The surface this binder covers is an extended strand, with neighbouring helices and loops, on an F-box domain-containing protein from Mycena sanguinolenta. The starting design, a 73-residue minibinder, lays one of its own strands along the target's and rests a helix beside it.

Target sequence: MSLSNSPIRALLVDPVEEVVRIDAQIAEIELALSQLKEKRALLQAPIDAHKALVSPMRLVPQEILQAIFLSCLPSQHNALIDFNEAPLLLGRVCRHWRSVAYSTPILWSSMHIPPLPERSALPHVLLKQERLVAAWLERSTTCPLSISLFDGFNHATSNPNLGKHLLIL

Starting design: DDDDDADIEVVKLKVPPDRDGDTITIDVTLHLHIRRSGGRSPSGARIYRQIRSLMDAVLAAAAALVSEEELSV

The two are predicted to dock like this:
Amino acid sequence: MSLSNSPIRALLVDPVEEVVRIDAQIAEIELALSQLKEKRALLQAPIDAHKALVSPMRLVPQEILQAIFLSCLPSQHNALIDFNEAPLLLGRVCRHWRSVAYSTPILWSSMHIPPLPERSALPHVLLKQERLVAAWLERSTTCPLSISLFDGFNHATSNPNLGKHLLIL
Amino acid sequence: DDDDDADIEVVKLKVPPDRDGDTITIDVTLHLHIRRSGGRSPSGARIYRQIRSLMDAVLAAAAALVSEEELSV
Repeated sequence: MSLSNSPIRALLVDPVEEVVRIDAQIAEIELALSQLKEKRALLQAPIDAHKALVSPMRLVPQEILQAIFLSCLPSQHNALIDFNEAPLLLGRVCRHWRSVAYSTPILWSSMHIPPLPERSALPHVLLKQERLVAAWLERSTTCPLSISLFDGFNHATSNPNLGKHLLIL
Repeated sequence: DDDDDADIEVVKLKVPPDRDGDTITIDVTLHLHIRRSGGRSPSGARIYRQIRSLMDAVLAAAAALVSEEELSV
């Protein structure tokens, strides 16, 4: 019978070290839990703010919403192809705002089309820009268009990628 | 005779070459006003391709002007 070895050796195991190890494990879990709670709160705050903003806007008459959208457009330059700015941004808020913005042609009557790198641009990049601009222009219906291109663009000899020969328009 | 389906008006291209040491620069500013009339409006894709062709032509002309300025001085 090995009682003297097994039970005594078990009693001689340092339970203080095991408790310390368990406490370290608990601290790691508590830290991880705290970090997850913080991340959840950071993600939830914009969700809650979005809901509060959108809910009362359903009661706003469409004409008032359109006027608000017009005031969101940039005032110092033509609208950029940028989903973080109006009018593209307006389509990202909710289905109602997207429907109203996409059916308000004057929002789409002004834009800036940046130059792309010469033929070095990949075909899928060119196709993406064509699709975005075409949809933009379709939303403008028959409104007169104001389109800016080379808003102060410089061509310098130290950039040979811009070197081409062609007739002046 | 002034009834165009899509009328592209180019608001002045300013291309003043400027030499700064070995560097020649041309400032390009182009703003288009496009009117669409009649029952047949060009598609957005067609308008875009015309605009892109114009952009390519302007860049090529600017590059040619810079090259000519390099050779003439």

All structures and binding outcomes here are computational predictions, and none has been measured. Each trial makes one replacement in the working design, the best binder so far, and is compared with it.

Problem: What does D56N do in the binder's helix?

Solution: The modelled interface ranks about the same. Neither Asp56 nor Asn56 touches the target steadily, so the charge seems to matter little in this pose. Binder His31 loses its hydrogen bond to target Ser146 at no evident cost. Asp56 stays.

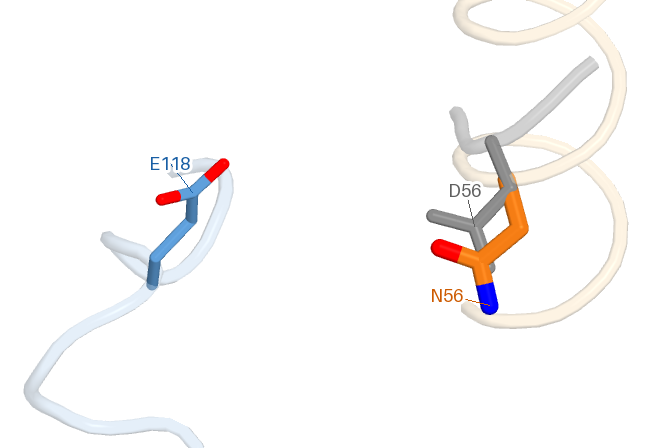
D56N near target Glu118, with the old side chain in gray, the new one in orange and target residues in blue. These views use one predicted model apiece and draw its polar contacts as dashes; the discussion ignores those that don't recur across predictions.

Problem: How does L59K, a little further along the helix, fare?

Solution: It brings a large predicted gain and enters the working design. Leu59 packed against target Phe150 and Phe153. Lys59 still lies against Phe153 and adds a salt bridge to target Asp151. Lysine plausibly suits this spot because its hydrocarbon stem can cover a ring while its charged tip reaches an acid.

The pose also shifts. Binder Ile26 and Val28 give up their backbone bonds to target His155 and Phe153, binder Asp22 pairs with target Thr157, and binder Arg19 reaches target Asn159 and Pro160. The gain may owe as much to this realignment as to the salt bridge.

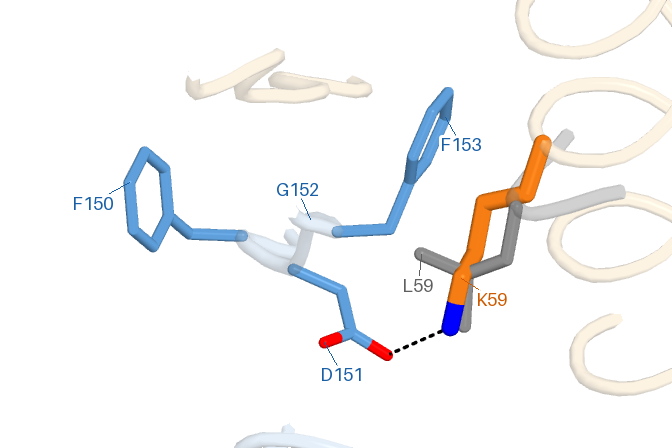
L59K beside target Phe150, Asp151, Gly152 and Phe153.

Problem: What follows from L30F, in the binder's pairing strand?

Solution: The design ranks worse, so Leu30 remains. Both residues pack against target Leu149 and hydrogen-bond to its backbone. The rigid ring may fit less comfortably, though the contacts, including small gains and a loss around target Leu162 and Gly163, give no clear explanation.

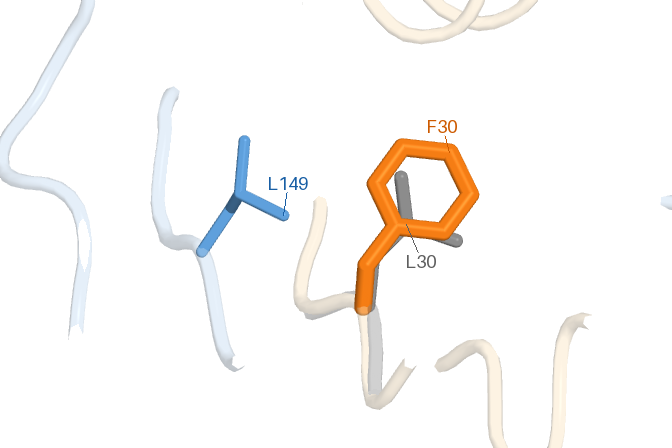
L30F beside target Leu149.

Problem: What about I34D, near the end of that strand?

Solution: The predicted loss is large, and Ile34 is kept. Isoleucine packs against target Leu145 while their backbones pair. With aspartate, the binder cannot be placed confidently at all. Pressing a charge against a hydrophobic residue is a likely cause.

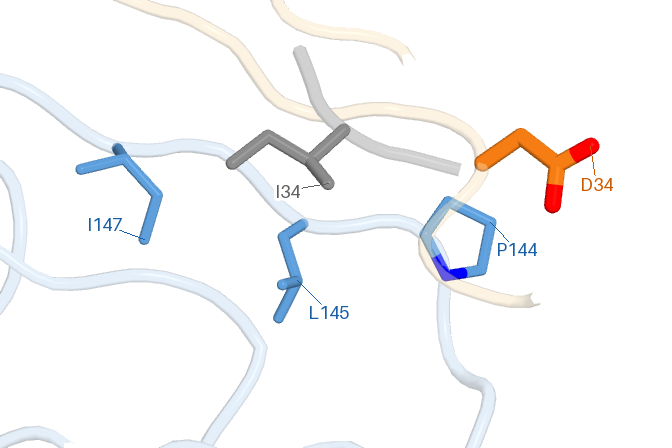
I34D, with the variant laid onto the earlier design's pose, near target Pro144, Leu145 and Ile147.

Problem: How does the strand respond to T29Y?

Solution: The ranking is essentially unchanged, and Thr29 stays. Threonine only grazes target Leu149 and Phe150, whereas tyrosine packs against Ser148 and Phe150. Meanwhile, binder Arg52 trades its bond to target Pro117 for a salt bridge with Asp151, and binder Tyr48 leaves target Leu116. These changes may cancel out.

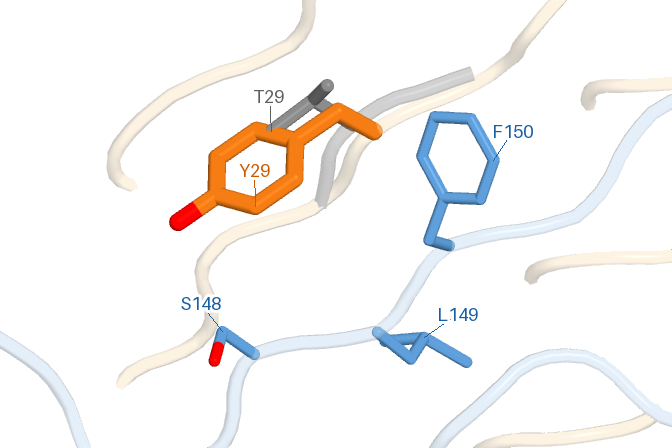
T29Y beside target Ser148, Leu149 and Phe150.

Problem: What is the effect of I24F, at the strand's other end?

Solution: The modelled interface deteriorates, leaving Ile24 in place. Phenylalanine keeps the backbone bond to target His155 and the packing on Thr157 and Leu162, and it also packs against His155. However, binder Arg19 loses its bond to target Leu162, so the ring may disturb its neighbours more than it helps.

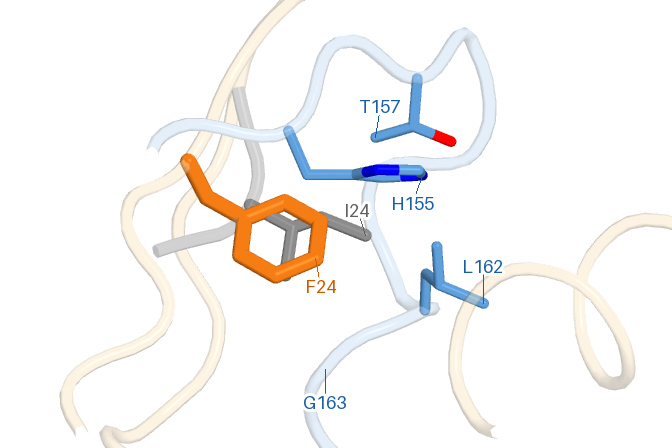
I24F among target His155, Thr157, Leu162 and Gly163.

Problem: What happens when R19D reverses a charge in the preceding binder strand?

Solution: The design ranks far worse and is set aside. Arg19 hydrogen-bonds to the backbone of target Asn159 and Leu162 and packs on Pro160. Asp19 makes no steady contact, and the pose shifts. Aspartate is short and cannot donate hydrogen bonds to backbone carbonyls, which probably leaves this target loop unheld.

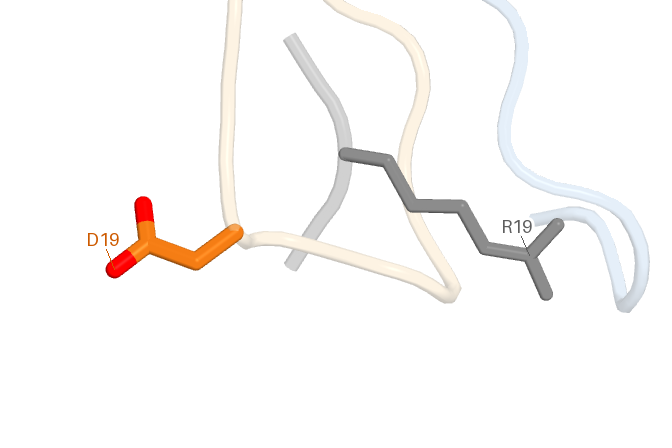
R19D, with the old binder laid onto the new pose and no target residue close enough to be drawn.

Problem: Back at binder position 34, how does I34V do?

Solution: The modelled interface improves, and Val34 joins Lys59 in the working design. Valine makes the same backbone bond and packing contact with target Leu145 as isoleucine, so the contacts do not explain the gain. Taken with I34D, it suggests that the site favors a compact hydrophobic side chain.

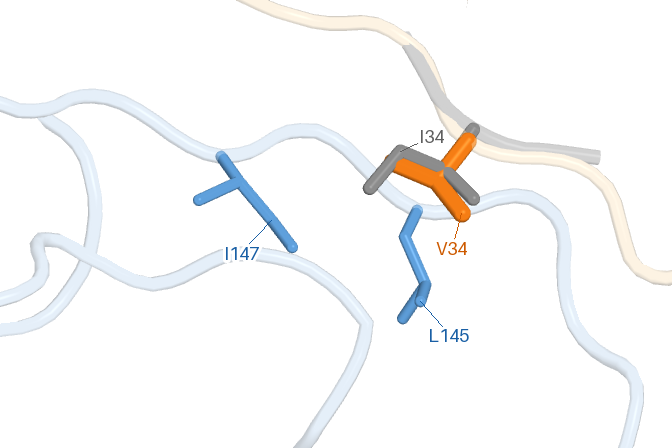
I34V beside target Leu145 and Ile147.

Problem: What comes of P17L, in the same binder strand as Arg19?

Solution: A large predicted loss follows, and Pro17 stays. Proline packs against target Leu166, but the leucine variant has no reliable placement on the target. Since both are hydrophobic, proline's compact shape or its restraint on the backbone may be what matters.

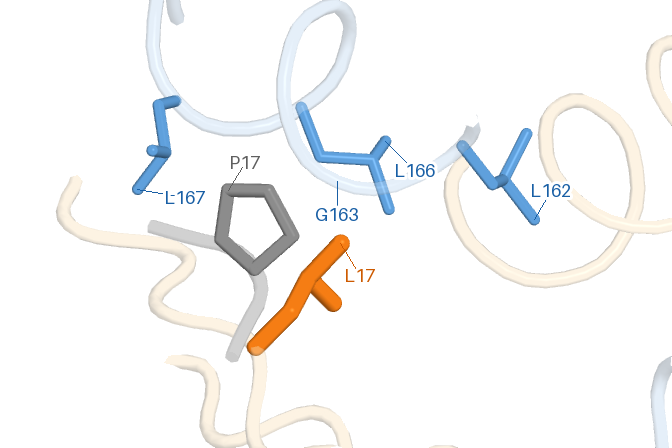
P17L near target Leu162, Gly163, Leu166 and Leu167.

Problem: How does D22S play out in the loop before the pairing strand?

Solution: It ranks far worse, so Asp22 is retained. Serine preserves the backbone bond to target Thr157, but binder Arg19 loses its bond to target Leu162. Aspartate may help shape the binder loop or orient the arginine, although the contacts alone hardly account for so large a drop.

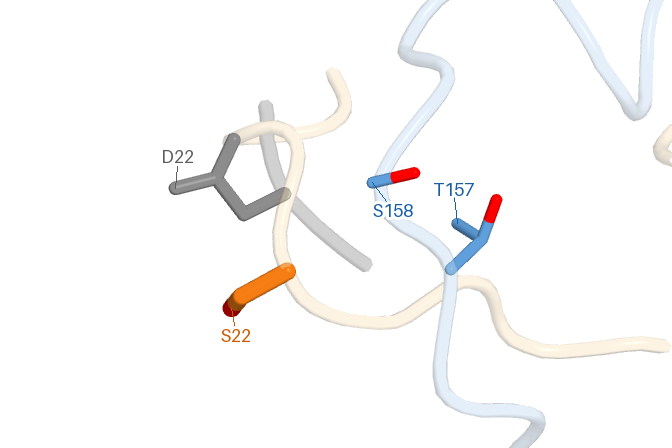
D22S beside target Thr157 and Ser158.

Problem: What does an aromatic replacement, R19F, do at binder position 19?

Solution: The modelled interface deteriorates sharply, and Arg19 remains. Phenylalanine packs on target Pro160 and Gly163 but cannot make arginine's hydrogen bonds to the loop. The binder's helix also loses contacts with target Ile113, Leu116 and Pro117. Together with R19D, this points to a need for a long hydrogen-bond donor.

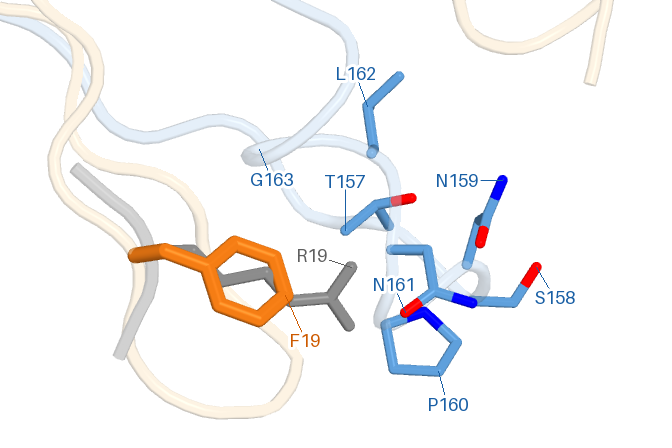
R19F beside the target loop from Thr157 to Gly163.

Problem: How does R35K, which keeps the charge at the pairing strand's end, compare?

Solution: There is a predicted loss, and Arg35 is kept. Arginine merely brushes target Pro144, and lysine has no steady contact. Binder Arg52 also moves off target Arg119, while binder Arg19 and Glu69 gain bonds to the target's backbone. These mixed changes leave the cause unclear.

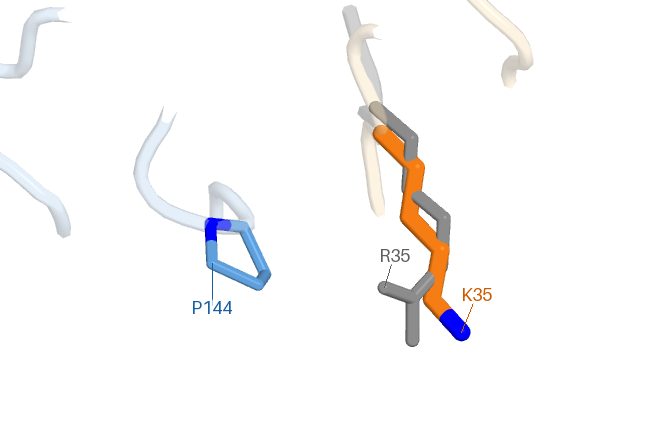
R35K near target Pro144.

Problem: What does D22V do in the binder's loop?

Solution: The predicted loss is large, so Asp22 stays. Valine keeps the backbone bond to target Thr157 and adds packing on Thr157 and Pro160. Yet binder Arg19 loses target Asn159 and Pro160, and binder Pro17 loses target Leu166. Both replacements of Asp22 cost Arg19 part of its hold, suggesting that the aspartate supports it.

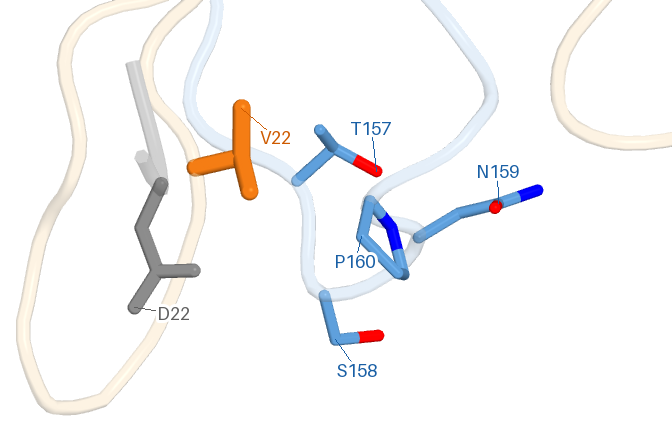
D22V beside target Thr157, Ser158, Asn159 and Pro160.

Problem: What about R36F, in the loop after the pairing strand?

Solution: The design ranks worse and is not carried forward. Arg36 hydrogen-bonds to target Ser140 and to the backbone of Leu137, Thr141 and Cys143, where a target helix gives way to a loop. Phenylalanine keeps the packing on target Thr142 and Leu145 but none of those bonds, which probably explains the loss.

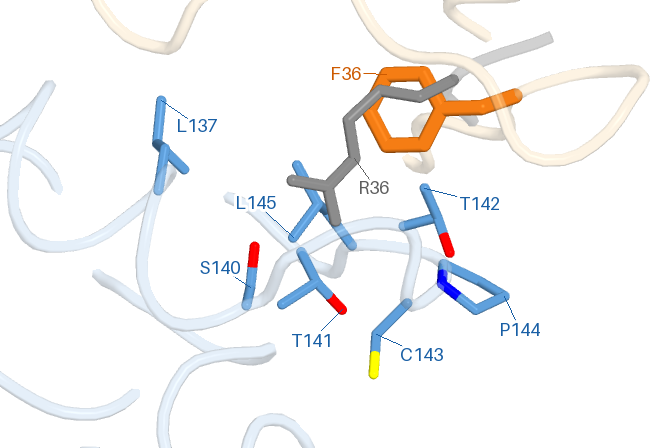
R36F beside target Leu137 and the stretch from Ser140 to Leu145.

Problem: What happens when G44Q adds a side chain early in the binder's helix?

Solution: It ranks far worse, and Gly44 stays. Glycine's backbone hydrogen-bonds to target Glu138. Glutamine instead packs against target Ala134, Leu137 and Glu138, while binder Tyr48 loses target Leu116 and binder Ile51 loses target Ile113 and Ile147. The added bulk may wedge the helix away.

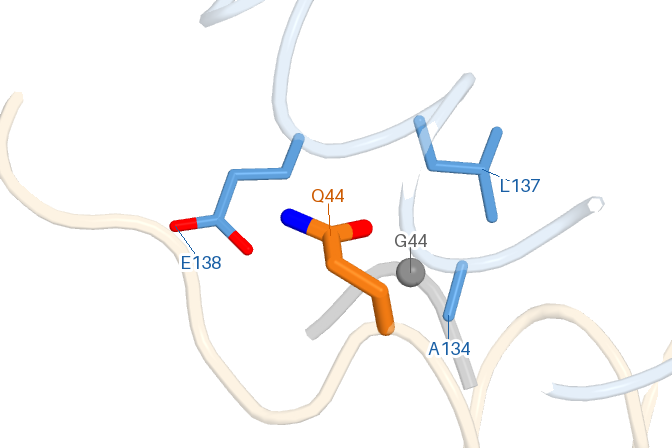
G44Q against target Ala134, Leu137 and Glu138.

The best design overall carries L59K and I34V. It ranks far better than the start, and its interface is predicted with confidence.

Final design: DDDDDADIEVVKLKVPPDRDGDTITIDVTLHLHVRRSGGRSPSGARIYRQIRSLMDAVKAAAAALVSEEELSV

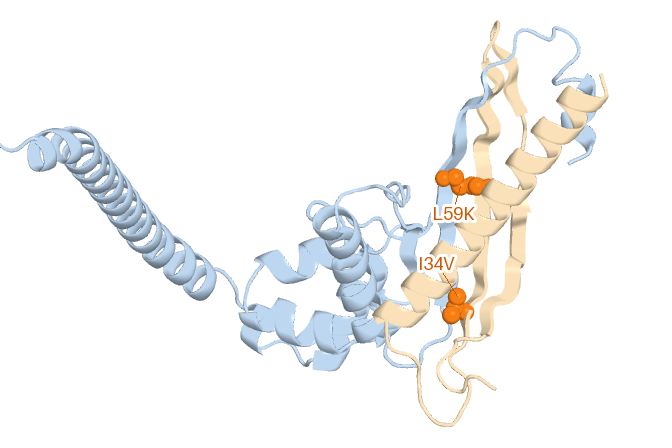
The whole final complex, with the target in pale blue, the binder in pale orange and the side chains that differ from the start as orange spheres.

For this target, the predictions favor backbone pairing from its Leu145 to its Thr157, supplied by binder positions 22 to 34. Aliphatic side chains suit that binder strand: Ile24, Leu30 and the compact Val34. In the binder's helix, Tyr48, Ile51 and Met55 cover hydrophobic target residues, Arg49 pairs with target Glu130, and Lys59 offers both packing for target Phe153 and a positive charge for Asp151.

The models also favor binder arginines at 19 and 36, donating hydrogen bonds to the target loops at either end of the strand. Binder Pro17, Asp22, Arg35 and Gly44 are best kept, while positions 29 and 56 tolerate the replacements tried. The changes to avoid are a negative charge at binder position 19 or 34, phenylalanine at 19, 24, 30 or 36, and bulk at 44, even when the new side chain touches more of the target.